How does a small protein grip a surface that is mostly greasy and offers few polar anchors? The site here, on a DUF4267 domain-containing protein from Actinomycetes, consists of helices rich in alanine, leucine and isoleucine, bordered by positive charges.

Target sequence: MERALEVAAGGRVVWGALALAAPGLNLKLAGMSNQDAPELRYLIRVFGSRAIALGLGYLASDPAARRRWRKLCLMVDACDTAAGITHLIRGDVPRATAAGLATITGAYTVLDILALRPTPPETGR

The starting binder, an 85-residue minibinder: DDDVRRIEKVAAAMVLSAFEDRLSDGGGSLDDDKDAVRIVIGYYAAALPYPSEPEARLVRRLLRRLDDADSDDEVVAVYRELLAA

In silico complex, binder last:
Amino acid sequence: MERALEVAAGGRVVWGALALAAPGLNLKLAGMSNQDAPELRYLIRVFGSRAIALGLGYLASDPAARRRWRKLCLMVDACDTAAGITHLIRGDVPRATAAGLATITGAYTVLDILALRPTPPETGR
Amino acid sequence: DDDVRRIEKVAAAMVLSAFEDRLSDGGGSLDDDKDAVRIVIGYYAAALPYPSEPEARLVRRLLRRLDDADSDDEVVAVYRELLAA
């Protein structure tokens, strides 16, 4: 569990750094090159800095503090996932983009939920 | 944990509001609505590493109902049933 959480945090930092440094690449990967606008690139950069802060905050924290950072990650990931699902329902962004991003952030959300549950780690133990 | 439940309720409210707005506007696609609810059911199931028998039956039943749904009203009904669980 802890190794998966550390990898996820590292992946968040890498993704955030890409968004901060190269927002046009994020648009290309999402198939949204035709929607490339300075306003959108600005917001992607702002997202990137927040993603870096979340990942580094988790990685730099003592084990006792990591639960608090995990709750912050859950808040961000769950709301990002809900936003993706919302836009999938509204049909105002490309379907593959909304579904794909919601899947990625949803996977992070599930990981956050599993990490925060106080239940036994697995059956049989 | 109360914080986890509060966050889940906020996320569910966002999605439900989108359904309510879409029904009032009358636009959109049944396939998109099904995809959205299928994704949410998948998240519910993935968050249950040790599902009880009722939970496992609920997931299978909801996925079957979703696949068979012919209207947005039925799709929203499936989502509301999941939230009530």

Every structure and outcome below is computed by a model, not measured. The starting binder has no reliably predicted pose. Each step alters the working design, the best so far, and is compared with it.

## Step 1: D32→N

The model predicts that D32→N, in the binder's second helix, strengthens the interface. A pose emerges in which N32 rests on target L88 and hydrogen-bonds to its backbone and to target R95. Unlike aspartate, asparagine can donate a hydrogen bond, which may explain the gain. N32 joins the working design.

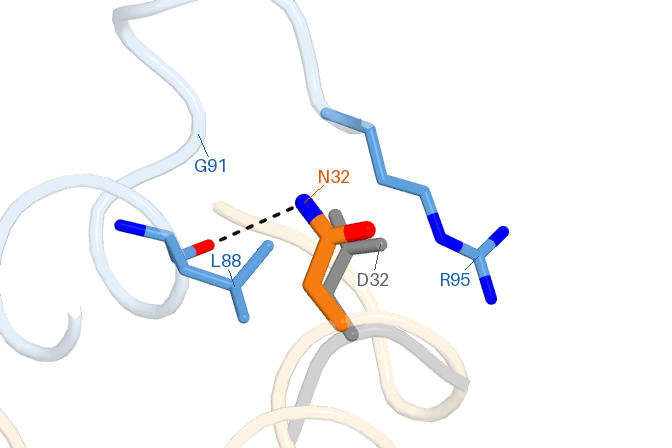
D32→N near target L88, G91 and R95, with the old side chain gray, the new one orange and target residues blue. Throughout, dashed lines are the polar contacts of just the one model drawn; some don't hold up in repeat predictions, and the text doesn't count them.

## Step 2: A47→F

Honestly, A47→F looks like a big setback in the prediction. In the second helix, A47 hydrogen-bonds through its backbone to target R117. With phenylalanine, no dependable pose remains, perhaps because the ring lacks room. Alanine stays.

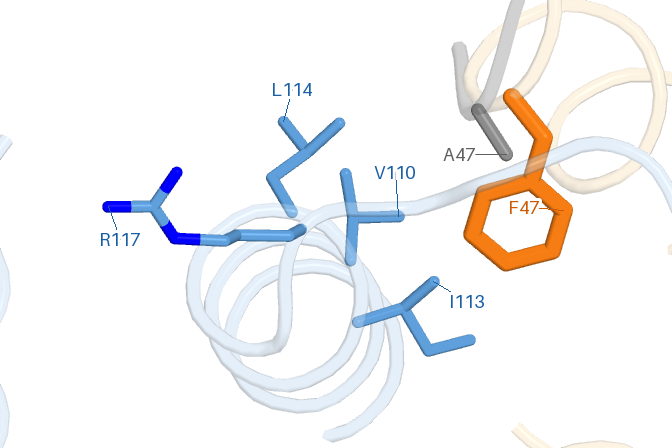
A47→F beside target V110, I113, L114 and R117.

## Step 3: R22→Q

R22→Q, in the first helix, seems to hurt predicted binding badly. Arginine lies against target I89 and hydrogen-bonds to its backbone. Glutamine may be too short to do both, and the pose becomes uncertain. We keep R22.

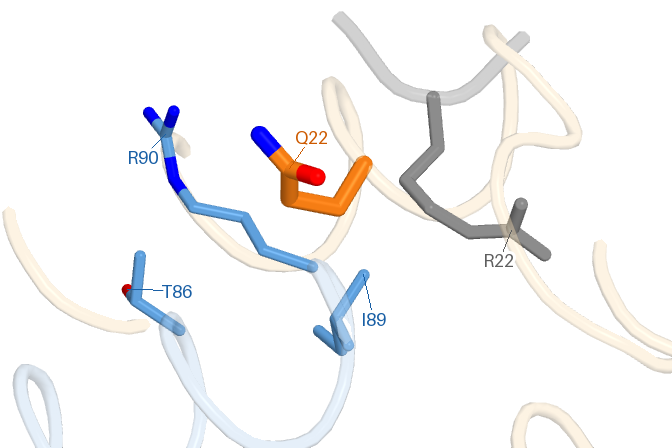
R22→Q, overlaid on the earlier pose, near target T86, I89 and R90.

## Step 4: F19→M

My read on F19→M is a probable loss in predicted affinity. The first-helix ring leans on target I89, whereas the methionine variant cannot be placed reliably. A flexible chain may not replace a broad, rigid surface, so F19 stays.

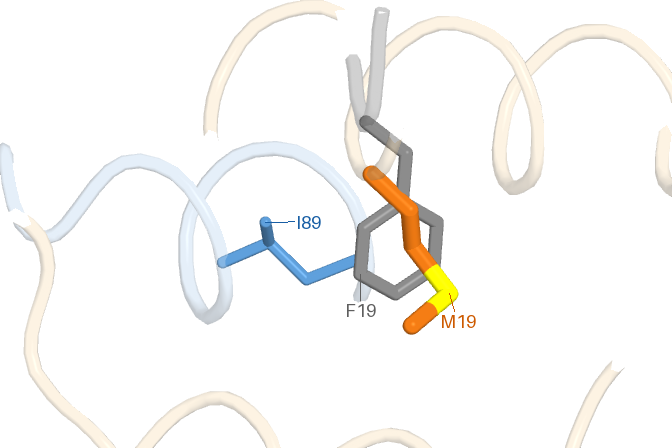
F19→M next to target I89.

## Step 5: F19→D

The model says F19→D greatly weakens the interface. Again the pose is in doubt. Aspartate removes the ring and would put a charge against nonpolar target I89, plausibly why it fares worse than methionine. We discard it.

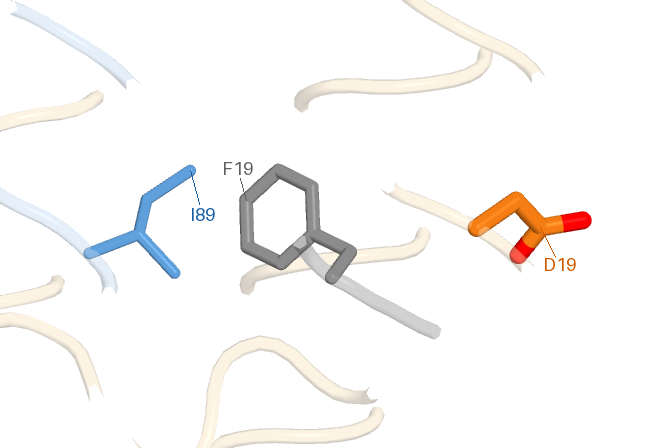
F19→D, superimposed on the earlier pose, beside target I89.

## Step 6: Y43→W

Y43→W looks like a wash in the model. This second-helix tyrosine contacts target T81, T103 and G106 and hydrogen-bonds to the backbone of A102 and T103. Tryptophan drops those bonds but spreads across T81, I85, A102, G106 and V110, while binder A36 reaches I85. The trade may simply balance, and Y43 stays.

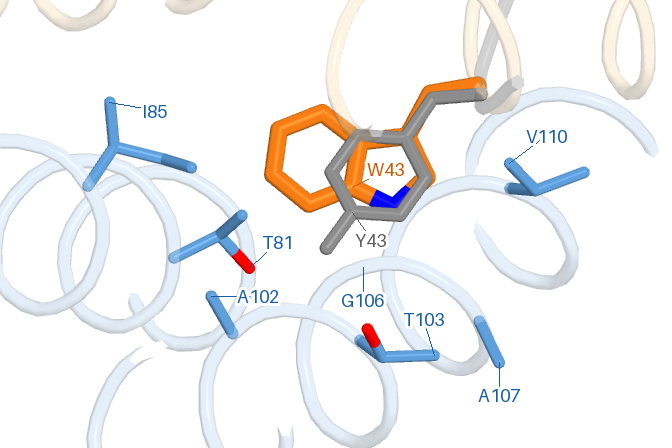
Y43→W among target T81, I85, A102, T103, G106, A107 and V110.

## Step 7: V4→I

V4→I seems to do nothing for predicted binding. Either side chain, early in the first helix, meets target L74 and L116, so the extra carbon finds no new partner. Binder D1, R22 and Y43 lose some contacts without evident cost. Valine remains.

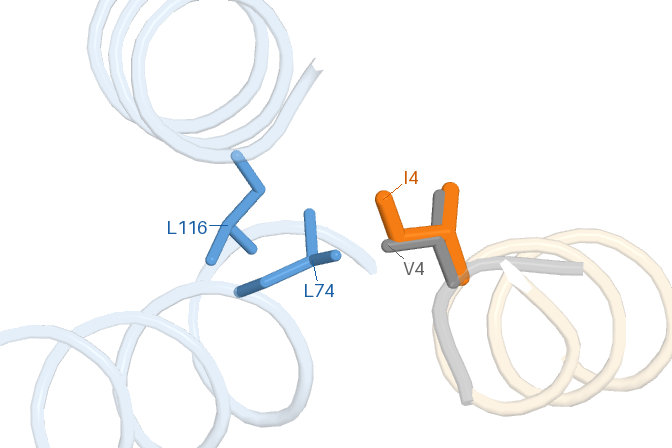
V4→I against target L74 and L116.

## Step 8: A47→S

For A47→S, I read no real difference in predicted affinity. The backbone bond to target R117 goes, as does binder Y43's packing against T103, and serine just grazes target V110, I113 and L114. Small size may matter more here than that bond. We keep alanine.

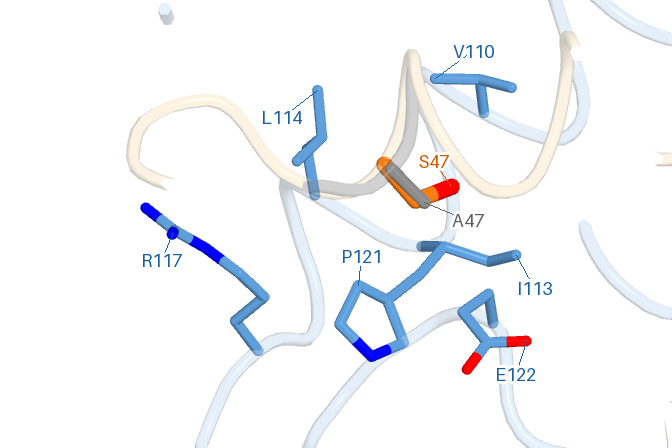
A47→S near target V110, I113, L114 and R117.

## Step 9: Y43→I

According to the model, Y43→I strengthens the interface. Isoleucine gives up tyrosine's hydrogen bonds and its contacts with target T81 and T103, settling on G106 and V110. A compact hydrophobe may fit better over the glycine, though the contacts alone don't explain the gain. I43 is carried forward.

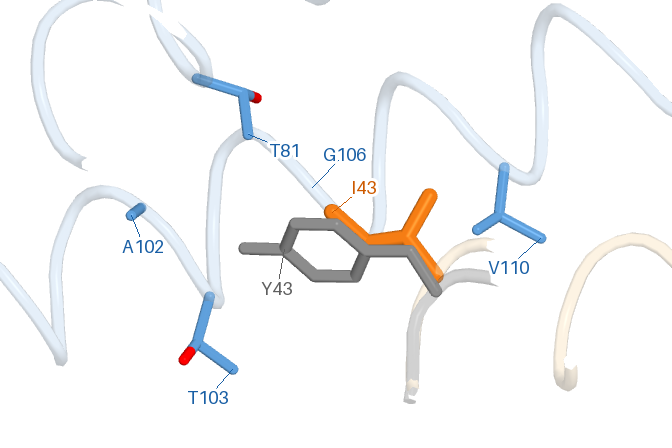
Y43→I among target T81, A102, T103, G106 and V110.

## Step 10: D21→L and N32→D

D21→L with N32→D looks like a major step backward for predicted binding. First-helix D21 only brushes target R90, while N32 bonds to the L88 backbone and touches L88 and R95. The variant has no trustworthy pose. Step 1 casts suspicion on D32, but this pair cannot separate the effects. Neither is kept.

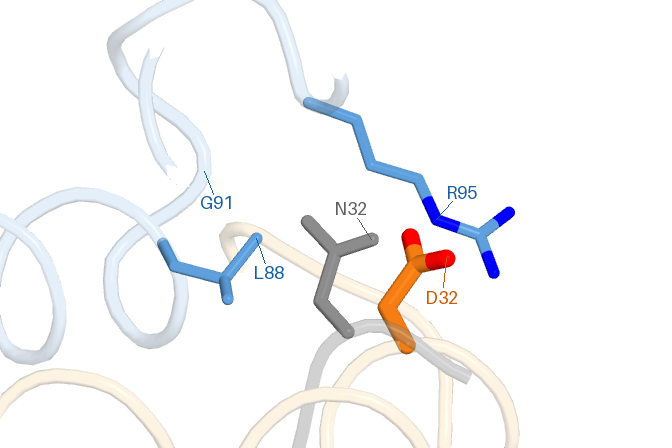
N32→D, laid onto the earlier pose, near target L88, G91 and R95.

## Step 11: A47→F, alongside I43

In this background, A47→F seems to hurt severely in the model. A pose survives: F47 retains the backbone bond to target R117 and adds packing against V110 and I113. Binder V4 also reaches I113, but binder V40 leaves target I85. The bulk may disturb how the helix sits, despite the added contacts. Alanine stays.

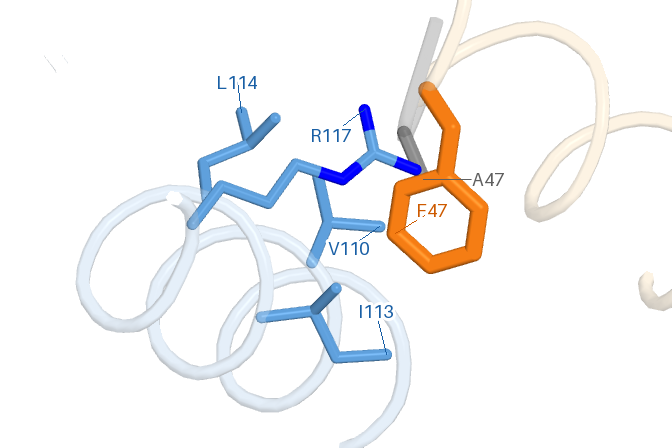
A47→F with target V110, I113, L114 and R117.

## Step 12: D35→E

I read D35→E as probably neutral for predicted affinity. Both acids, in the second helix, form a salt bridge with target R95. Glutamate also touches target L88 and A99, while binder N32 stops packing against R95. Charge likely matters more than length, and D35 remains.

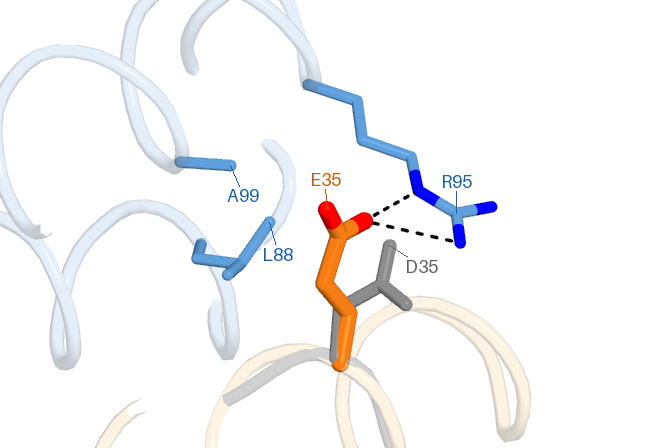
D35→E near target L88, R95 and A99.

## Step 13: A36→G

The model leaves binding about the same with A36→G. This second-helix methyl nestles against target I85, L88 and I89, whereas glycine merely skims the first two. Binder V4 and V40 also lose contacts with target L116 and I85, respectively. The contacts don't explain this tolerance. We keep A36.

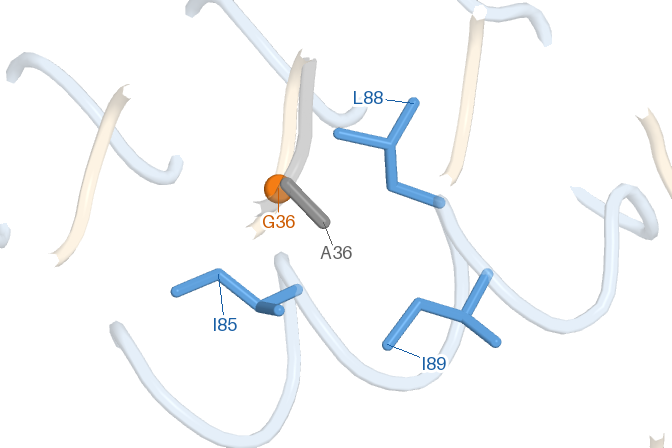
A36→G facing target I85, L88 and I89.

## Step 14: V15→L

Frankly, V15→L looks like a step backward in the prediction. From the first helix, both residues touch target A82 and I85, but with leucine, binder V40 loses I85. The longer chain may crowd a spot that valine already fills. V15 stays.

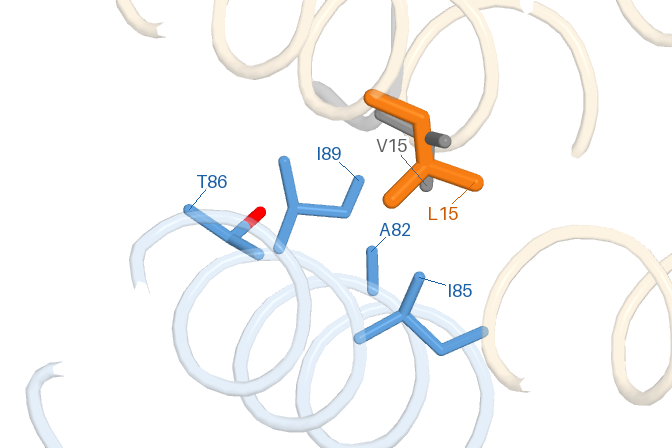
V15→L near target A82, I85, T86 and I89.

## Step 15: D1→Y and R22→L

D1→Y with R22→L seems to do great harm to predicted binding. The binder's N-terminal D1 forms salt bridges with target R67 and K71, and R22 rests on target I89. The variant cannot be positioned with confidence. Losing either charged residue could be responsible, and both changes are dropped.

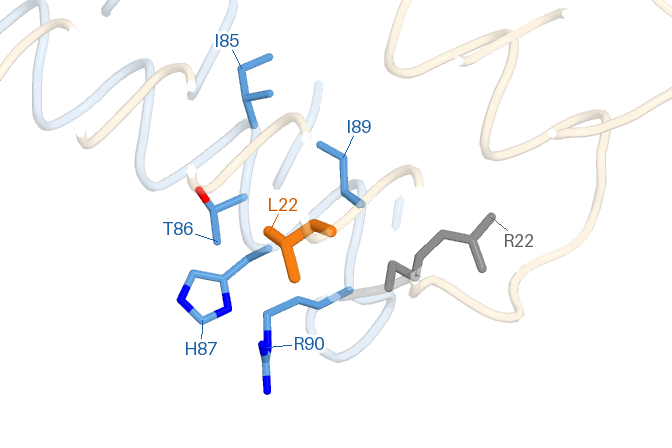
R22→L, placed on the earlier pose, near target I85, T86, H87, I89 and R90.

## Step 16: E8→L

My reading of E8→L is a likely drop in predicted affinity. In the first helix, glutamate scarcely reaches target I113, while leucine presses against it. However, binder I39 and V40 lose target I85, and binder A47 loses its bond to R117. One local gain may unseat the other helix. E8 stays.

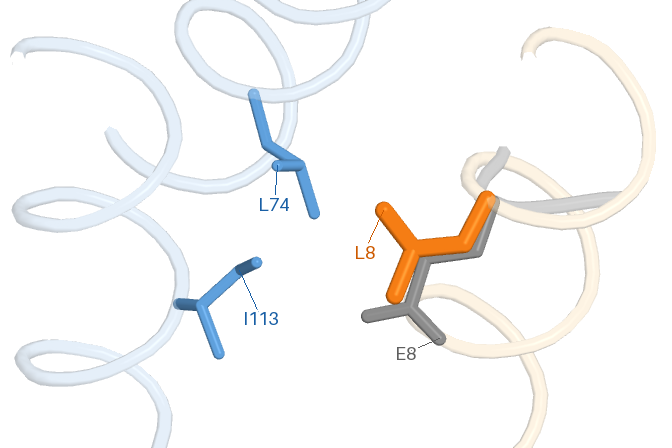
E8→L near target L74 and I113.

## Step 17: N32→Y and Y50→F

The model says N32→Y with Y50→F weakens the interface. Y32 covers target L88, G91 and R95 but lacks asparagine's bond to the L88 backbone, and binder I39 loses target I85. Loop position 50 goes from no lasting contact to grazing target T123. The missing bond is a plausible but unproven cause. We keep neither.

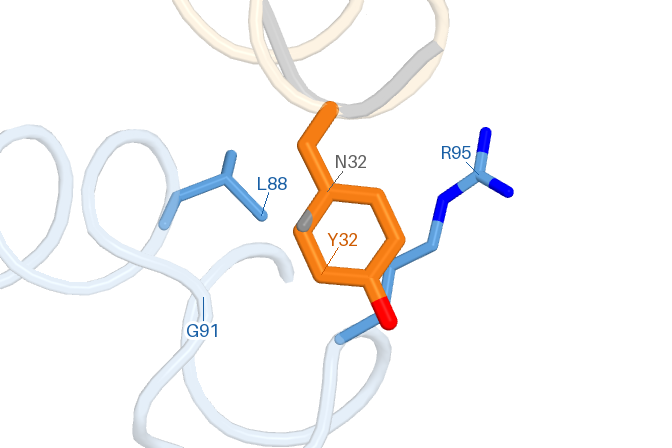
N32→Y beside target L88, G91 and R95.

## Step 18: D33→I and V40→A

D33→I with V40→A, both in the second helix, looks like a predicted improvement. Aspartate hardly touches target I89, whereas isoleucine packs against it. A40 gives up valine's contact with target I85, binder D35 gains L88, and binder V4 loses L116. Nonpolar cover for I89 makes chemical sense, but neither change can be credited alone. Both are kept.

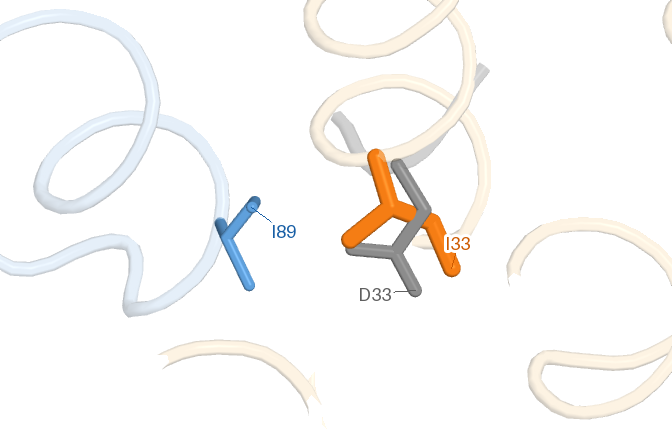
D33→I beside target I89.

## What this target wants

The best design carries D32→N, D33→I, V40→A and Y43→I. It has a confidently modelled interface and is predicted to bind far better than the start.

Final sequence: DDDVRRIEKVAAAMVLSAFEDRLSDGGGSLDNIKDAVRIAIGIYAAALPYPSEPEARLVRRLLRRLDDADSDDEVVAVYRELLAA

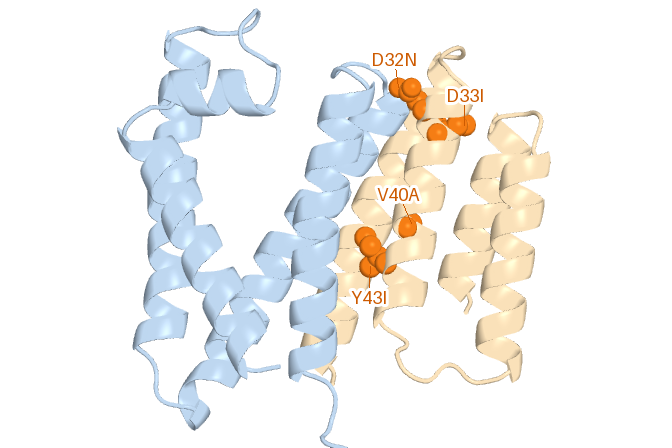
The final complex, target pale blue and binder pale orange, with side chains that differ from the start as orange spheres.

The predictions favor a close-fitting nonpolar core. Target I89 is its hub, surrounded by binder A18, F19, R22, I33 and A36, with the ring preferred at 19 and arginine at 22. Binder V4, I7, M14 and V15 follow target L74, M75, A82, A83 and I85. Binder position 43 does best with a compact hydrophobe over target G106 and V110, and 47 with a small side chain.

At the rim, the predictions favor asparagine at binder 32, bonded to the target L88 backbone. Acids face the target's positive border: binder D1 pairs with R67 and K71, D3 with K71, D21 with R90 and D35 with R95. Only at 35 is an acid of this set changed alone, and glutamate serves equally well.

The model argues against aspartate at binder 19 or 32, leucine at 8 or 15, and phenylalanine at 47. On this surface, an added contact is no guarantee of better predicted binding, so check what the rest of the interface gives up for it.